Target, nucleoside-triphosphatase THEP1 from Taibaiella chishuiensis: MMKEKKGQIYLFSRAIRTGKTTALYNWVQDRPGAAGILTPDVHNRRVIYDIATKRYHTFEVADSYGGEKITIGRFLFAKEAFARARDILAAAVAQHPAWLVIDEAGKLELEQGEGLEPAILNTVRSYQSGQQDGQLLIVVRDSLLPQAINRYGLQDAIVLSEHLP

Starting nanobody (VHH): QVQLVESGGGLAKPGGSLRLSCVATGTIFNVYKLGWYRQAPGKDRELVAEIILDERINYADSVKGRFTISRDDAKNAVYLQMSDLKSEDTAVYYCNITLLTLGGEDFPEEDYWGQGTRVTVSS

All structures and outcomes described here are computed predictions, and none has been measured.

## Design 1: L53G

L53G removes the side chain of Leu53 in the binder's CDR2 (numbering is sequential along each chain). The starting nanobody, the initial incumbent, has no reliable placement on the target, so the leucine's contacts are unknown. The replacement is predicted to be harmful. The variant is also unplaced, and no contact explains the loss.

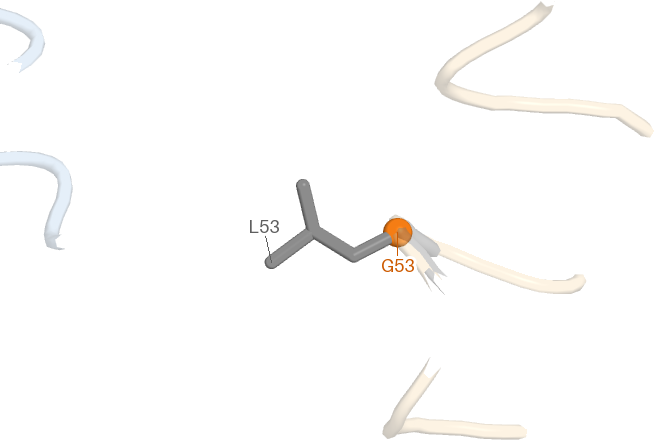
L53G, with no target residue near enough to draw; close-ups show old side chains in gray, new ones in orange and target residues in blue. Here and below, any dashes link polar atoms that lie close in one sampled model; the description keeps to bonds found in a majority of the models.

## Design 2: V31P

V31P puts proline into CDR1 in place of Val31, which has no assignable partners. The prediction is that this is harmful, and the starting sequence stays. No dependable pose emerges, so restriction of the loop backbone by proline is only a possible cause.

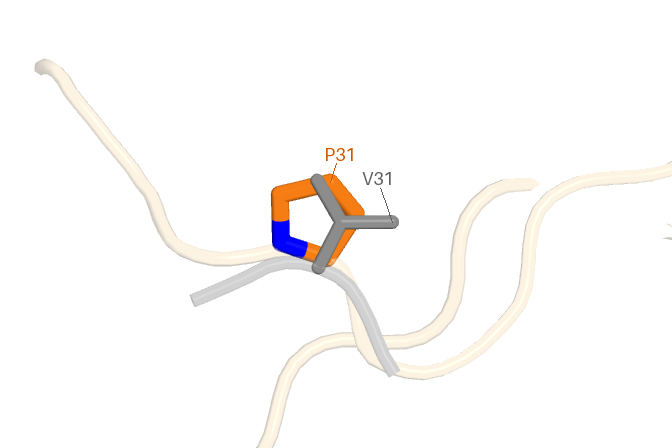
V31P in CDR1, with no target residue close enough to be shown.

## Design 3: N30S, E55D and L102M

N30S shortens a polar side chain in CDR1, E55D shortens an acid in CDR2, and L102M makes a hydrophobic side chain in CDR3 more flexible. None of the old residues has known contacts. Together the replacements are predicted to be harmful. The complex remains uncertain, and their effects cannot be separated.

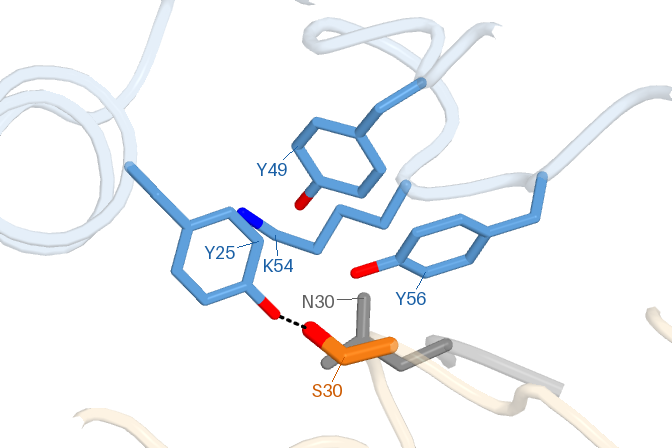
N30S with target Tyr25, Tyr49, Lys54 and Tyr56.

## Design 4: L100F

L100F exchanges CDR3 Leu100, whose partners are undefined, for a larger aromatic residue. The added bulk is predicted to be harmful. The binder still lacks a credible position on the target, leaving the result without a structural explanation.

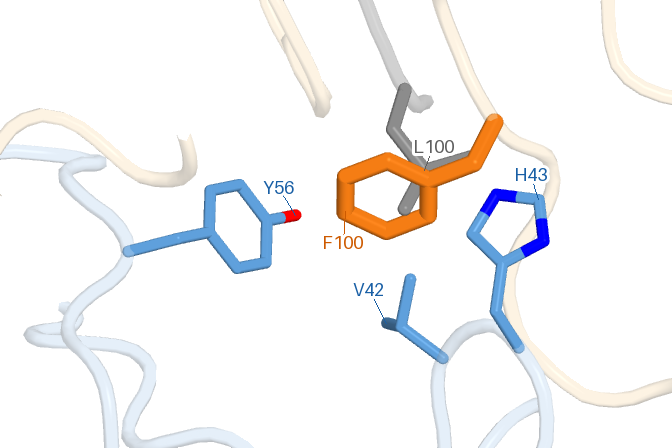
L100F with target Val42, His43 and Tyr56.

## Design 5: T101V

T101V swaps the hydroxyl of CDR3 Thr101 for a methyl group, at another position without assignable contacts. This replacement is predicted to be harmful and yields no trustworthy pose. The two side chains have similar shapes, so the hydroxyl may matter, although no contact shows how.

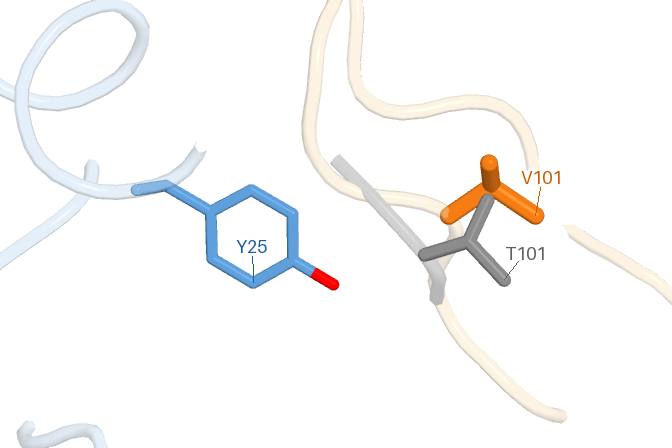
T101V with target Tyr25.

## Design 6: R56D

R56D reverses the charge of CDR2 Arg56, which likewise has no defined partners. The reversal is predicted to be very helpful, and this design becomes the incumbent.

The binder now adopts a well-defined pose, yet Asp56 itself makes no consistent contact with the target. Target Arg45 lies nearby, so one plausible reading is that exchanging a positive side chain for a negative one relieves repulsion and lets CDR2 approach.

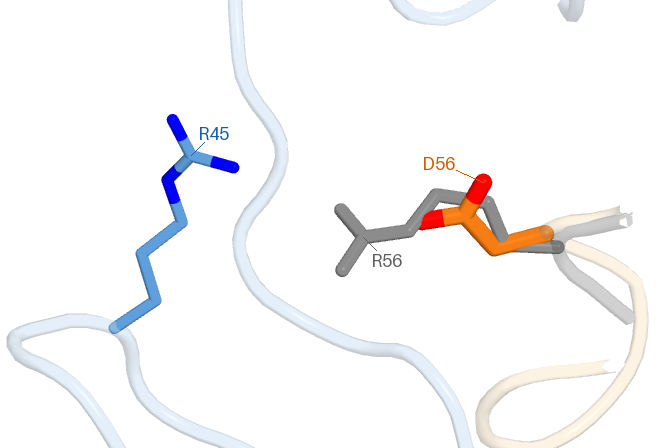
R56D with target Arg45.

## Design 7: Y32L, D54E and L102I

Y32L, D54E and L102I alter one residue in each CDR. In the incumbent, Tyr32 rests against target Val42 and His43, and Leu102 against target Tyr25, Pro40 and Tyr56. Binder Asp54 hydrogen-bonds to target His57 and the Thr58 backbone and forms a salt bridge with Arg84.

The combination is predicted to be very harmful, and the defined pose is lost. Lengthening the acid could misalign its polar bonds, but either of the other replacements could also be responsible.

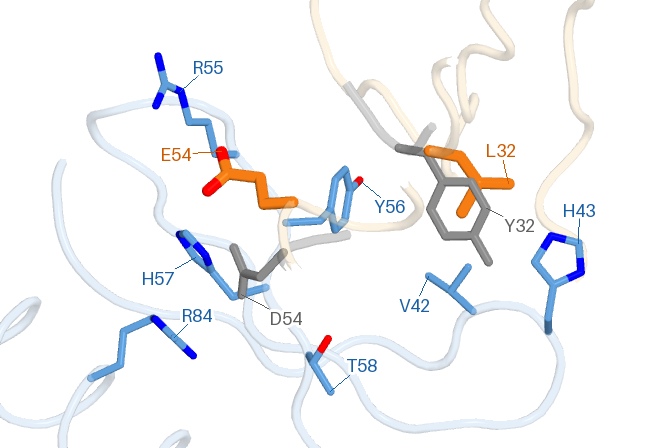
D54E and Y32L with target Val42, His43, His57, Thr58 and Arg84.

## Design 8: L100M

L100M substitutes an unbranched side chain for binder Leu100, which lies against target Val42 and Tyr56 and hydrogen-bonds to that tyrosine through its backbone. Though chemically conservative, the replacement is predicted to be very harmful. The binder can no longer be placed reliably, suggesting that this site depends on leucine's shape as well as its hydrophobicity.

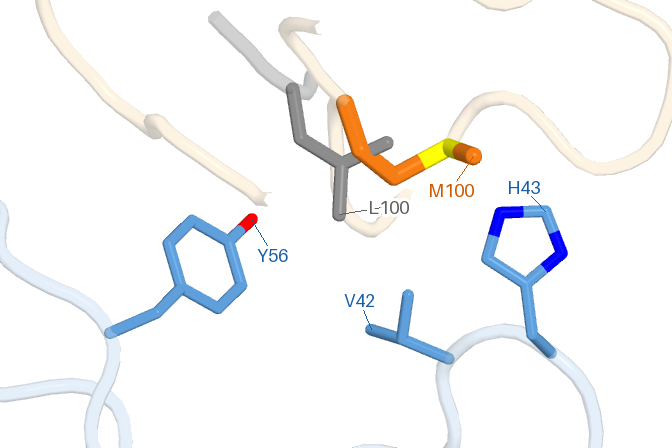
L100M with target Val42, His43 and Tyr56.

## Design 9: Y32H

Y32H places a smaller, more polar ring where CDR1 Tyr32 meets target Val42 and His43. A strongly harmful effect is predicted, and no dependable pose remains. Histidine probably covers this target loop less well than tyrosine does.

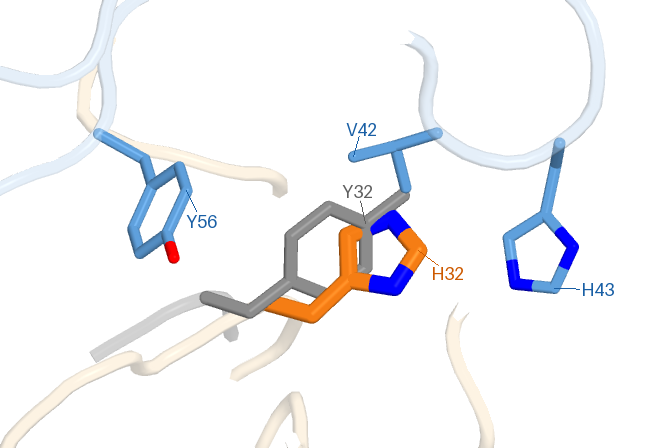
Y32H with target Val42, His43 and Tyr56.

## Design 10: L100D

L100D introduces a charge at the CDR3 leucine that touches target Val42 and Tyr56. It is predicted to be harmful.

Asp100 keeps the Val42 contact and the backbone bond to Tyr56 and adds a hydrogen bond to target His43, but no longer packs against Tyr56. Elsewhere, binder Asn30 trades its bond to target Tyr49 for one to Tyr56, and binder Glu55 approaches the like-charged target Glu80. The new bond to His43 may explain why aspartate costs less than methionine, without making up for leucine's fit.

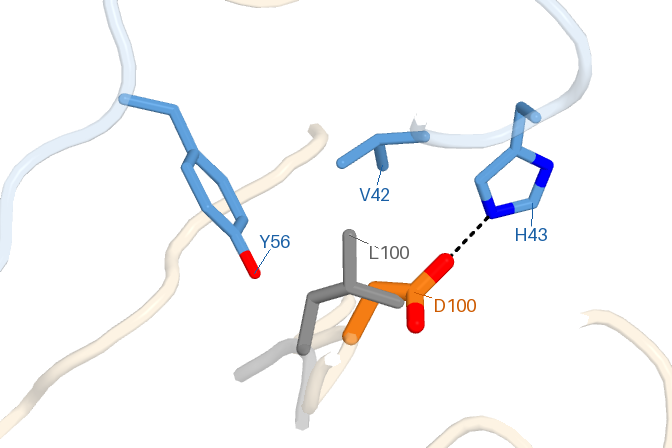
L100D with target Val42, His43 and Tyr56.

## Design 11: N30W, E55M and L100I

This design combines N30W, E55M and L100I. Binder Asn30 hydrogen-bonds to target Tyr25 and Tyr49, pairs backbones with Lys54 and touches Tyr56. Binder Glu55 bonds to target Tyr65, while Leu100 contacts target Val42 and Tyr56. The set is predicted to be harmful.

The pose shifts. Trp30 lies against target Lys54 and Tyr56 without the former hydrogen bonds, Met55 meets target Thr58, Tyr65 and Glu80, and Ile100 retains only its packing with Tyr56. Binder framework Asp73 also loses its salt bridge to target Arg55. The lost polar bonds plausibly outweigh the new packing, though no single replacement can be blamed.

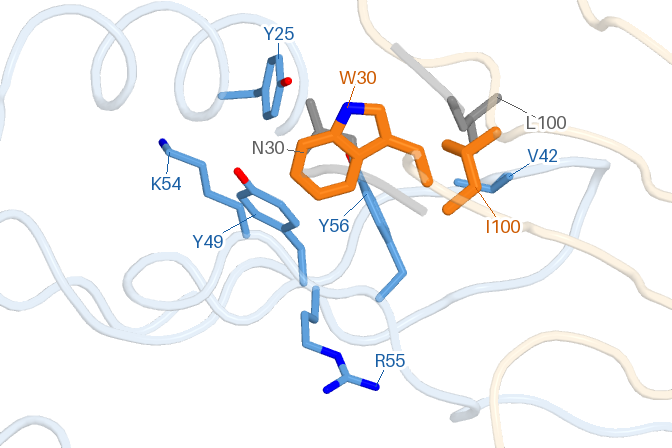
N30W and L100I with target Tyr25, Val42, Tyr49, Lys54 and Tyr56.

## Design 12: L53G

L53G is now made in the incumbent carrying R56D, where Leu53 contacts target Val47, Tyr56, His57 and Thr58. Here it is predicted to be helpful and is carried forward.

Gly53 only grazes the target, but binder Ile52 gains a backbone hydrogen bond to target Thr58, Asp54 gains a bond to the same residue, and Tyr32 reaches target Tyr56. Removing the side chain appears to let CDR2 settle closer. The contrast with Design 1 shows that a replacement's effect can depend on the surrounding sequence.

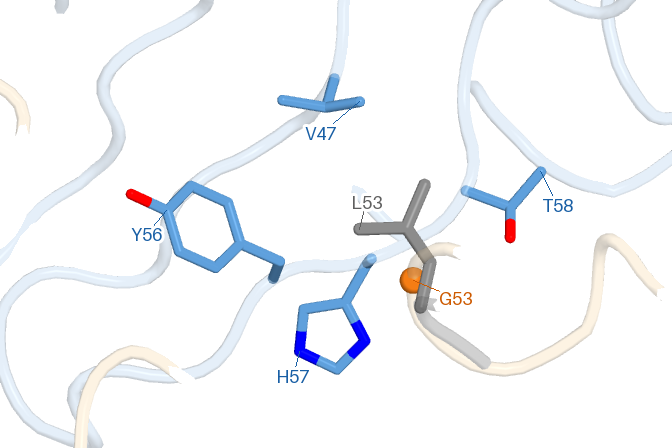
L53G with target Val47, Tyr56, His57 and Thr58.

## Design 13: L102F

L102F enlarges CDR3 Leu102, which nestles among target Thr21, Tyr25, Pro40, Tyr49 and Tyr56 while its backbone bonds to Thr22. The larger residue is predicted to be harmful.

Phe102 reaches target Gln29 and Leu38 but gives up Thr21, Tyr56 and the Thr22 bond. Binder Phe107 leaves target Thr21 and Val42 for Tyr25, and binder Arg71 nears the like-charged target Arg55. The ring seems to fit only by displacing CDR3.

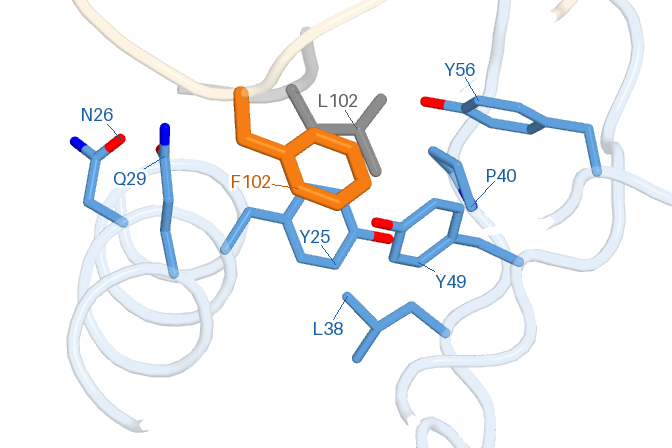
L102F with target Tyr25, Gln29, Leu38, Pro40, Tyr49 and Tyr56.

## Design 14: F29Y

F29Y adds a hydroxyl to CDR1 Phe29, which leans on target Lys54. The addition is predicted to be very harmful. Tyr29 touches the same lysine, and the contacts do not explain the loss.

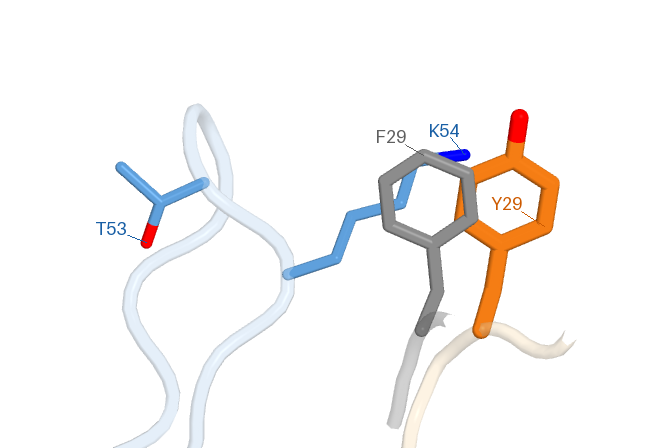
F29Y with target Thr53 and Lys54.

## Design 15: L102I

L102I moves the branch point of binder Leu102, in the pocket formed by target Thr21, Tyr25, Pro40, Tyr49 and Tyr56. The predicted effect is very harmful.

Ile102 keeps most of this packing but loses Thr21 and the backbone bond to target Thr22. Binder Phe107 also loses Thr21, and binder Arg71 again approaches target Arg55. Phenylalanine brings these same changes, suggesting that leucine's shape seats CDR3 against this target helix.

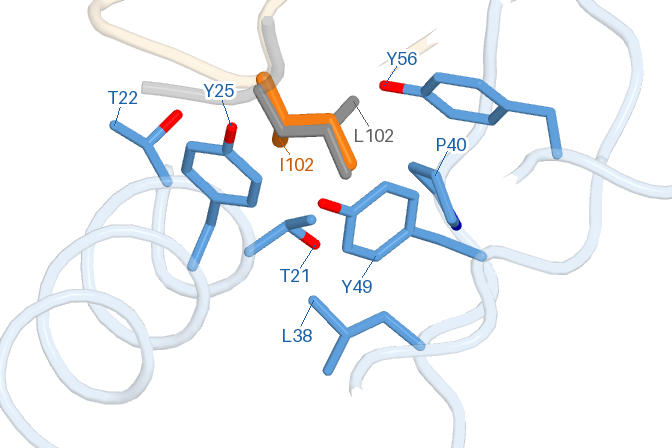
L102I with target Thr21, Thr22, Tyr25, Pro40, Tyr49 and Tyr56.

## Design 16: N30P, V31P and L100S

N30P and V31P put consecutive prolines in CDR1, and L100S puts a small polar residue in CDR3. In the incumbent, Asn30 bonds to target Tyr25, Tyr49 and Lys54, Val31 brushes target Tyr56, and Leu100 covers target Val42 and Tyr56.

These replacements are predicted to be very harmful, leaving no credible pose. Proline cannot donate hydrogen bonds and serine offers little packing surface, so both loops may suffer.

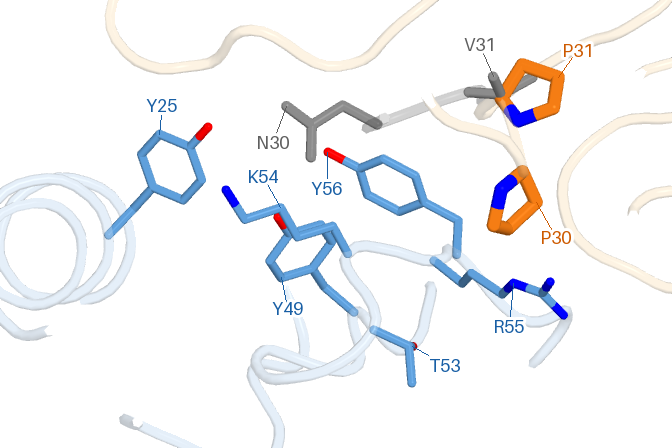
N30P and V31P, overlaid on the incumbent's pose, with target Tyr25, Tyr49, Lys54 and Tyr56.

## Design 17: N30H

N30H changes only binder Asn30, the partner of target Tyr25, Tyr49 and the Lys54 backbone. Histidine is predicted to be very harmful here, and the binder's placement becomes uncertain. Its ring can form hydrogen bonds, but probably not with the geometry of asparagine's compact amide.

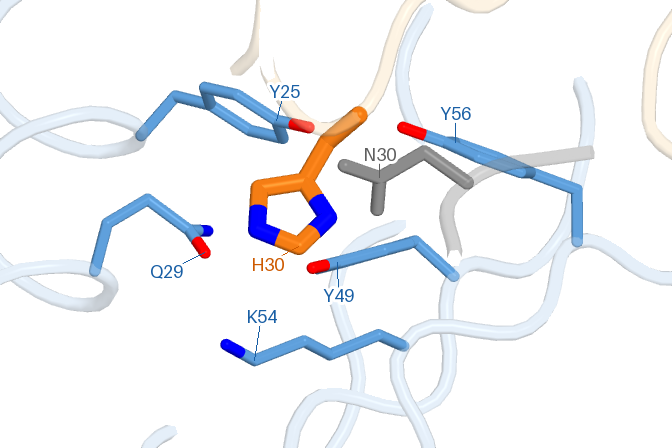
N30H with target Tyr25, Gln29, Tyr49, Lys54 and Tyr56.

## Design 18: F29Y, E55L and F107Y

F29Y and F107Y add hydroxyls in CDR1 and CDR3, and E55L removes a CDR2 charge. Binder Phe29 touches target Lys54, and Phe107 touches target Thr21, Pro40 and Val42. Binder Glu55 contacts target Thr58, hydrogen-bonds to Tyr65 and forms a salt bridge with Arg84. Together the replacements are predicted to be helpful, and all three enter the incumbent.

Leu55 loses the Tyr65 bond and the salt bridge, keeps a backbone bond to Thr58, and lies against target Thr58, Glu80 and Arg84. Binder Asp56 leaves target Tyr65 and gains a salt bridge with Arg45. Tyr29 still meets Lys54, and Tyr107 retains Pro40 and Val42. Because F29Y alone is predicted to be very harmful, the gain probably involves E55L, F107Y or an interplay among the three. Removing an acid near target Glu80 is one possible reason.

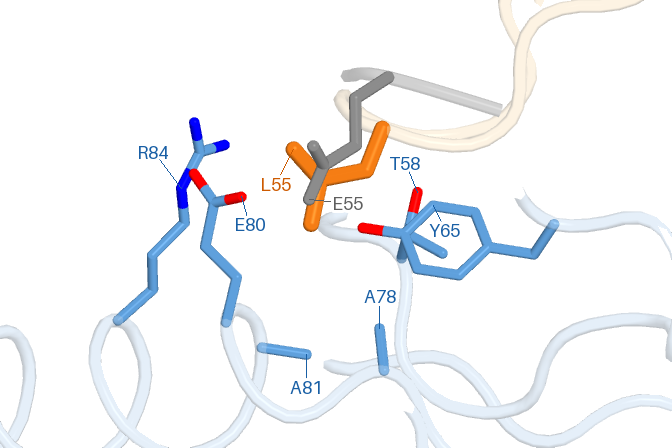
E55L with target Thr58, Tyr65, Glu80 and Arg84.

## What the predictions favor

The best design is Design 18, which carries F29Y, L53G, E55L, R56D and F107Y. It is predicted to be far better than the start, with a confidently modelled interface.

Final sequence: QVQLVESGGGLAKPGGSLRLSCVATGTIYNVYKLGWYRQAPGKDRELVAEIIGDLDINYADSVKGRFTISRDDAKNAVYLQMSDLKSEDTAVYYCNITLLTLGGEDYPEEDYWGQGTRVTVSS

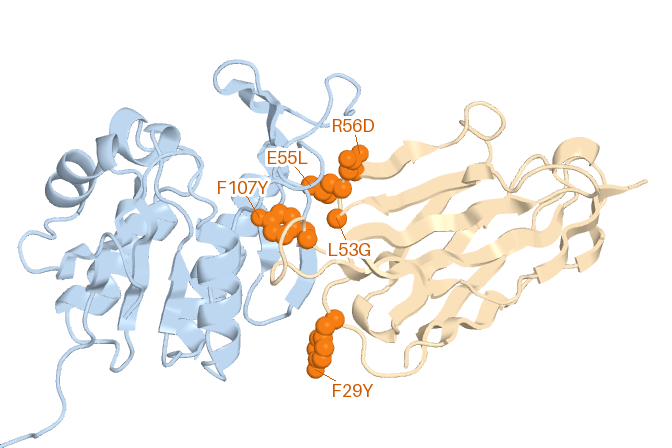
The final complex, with the target pale blue, the binder pale orange and side chains that differ from the start as orange spheres.

In CDR2, the predictions favor aspartate over arginine at position 56, near target Arg45, and, once that is present, glycine at 53. The loop then hydrogen-bonds to target Thr58, largely through its backbone, while Asp54 also engages target His57 and Arg84. Leucine at 55 and tyrosines at 29 and 107 are supported only as a group.

In CDR1, they favor the small amide of Asn30 beside target Tyr49 and Lys54, and the ring of Tyr32 over target Val42, His43 and Tyr56. In CDR3, they favor leucine at 100, against target Val42 and Tyr56, and at 102, among target Tyr25, Pro40, Tyr49 and Tyr56. Framework Asp73 adds a salt bridge to target Arg55.

The predictions disfavor proline in CDR1, rings at position 30, histidine at 32, F29Y on its own and every tested substitute for the two CDR3 leucines. At those two sites, shape appears to matter enough that even similar hydrophobic residues are best avoided.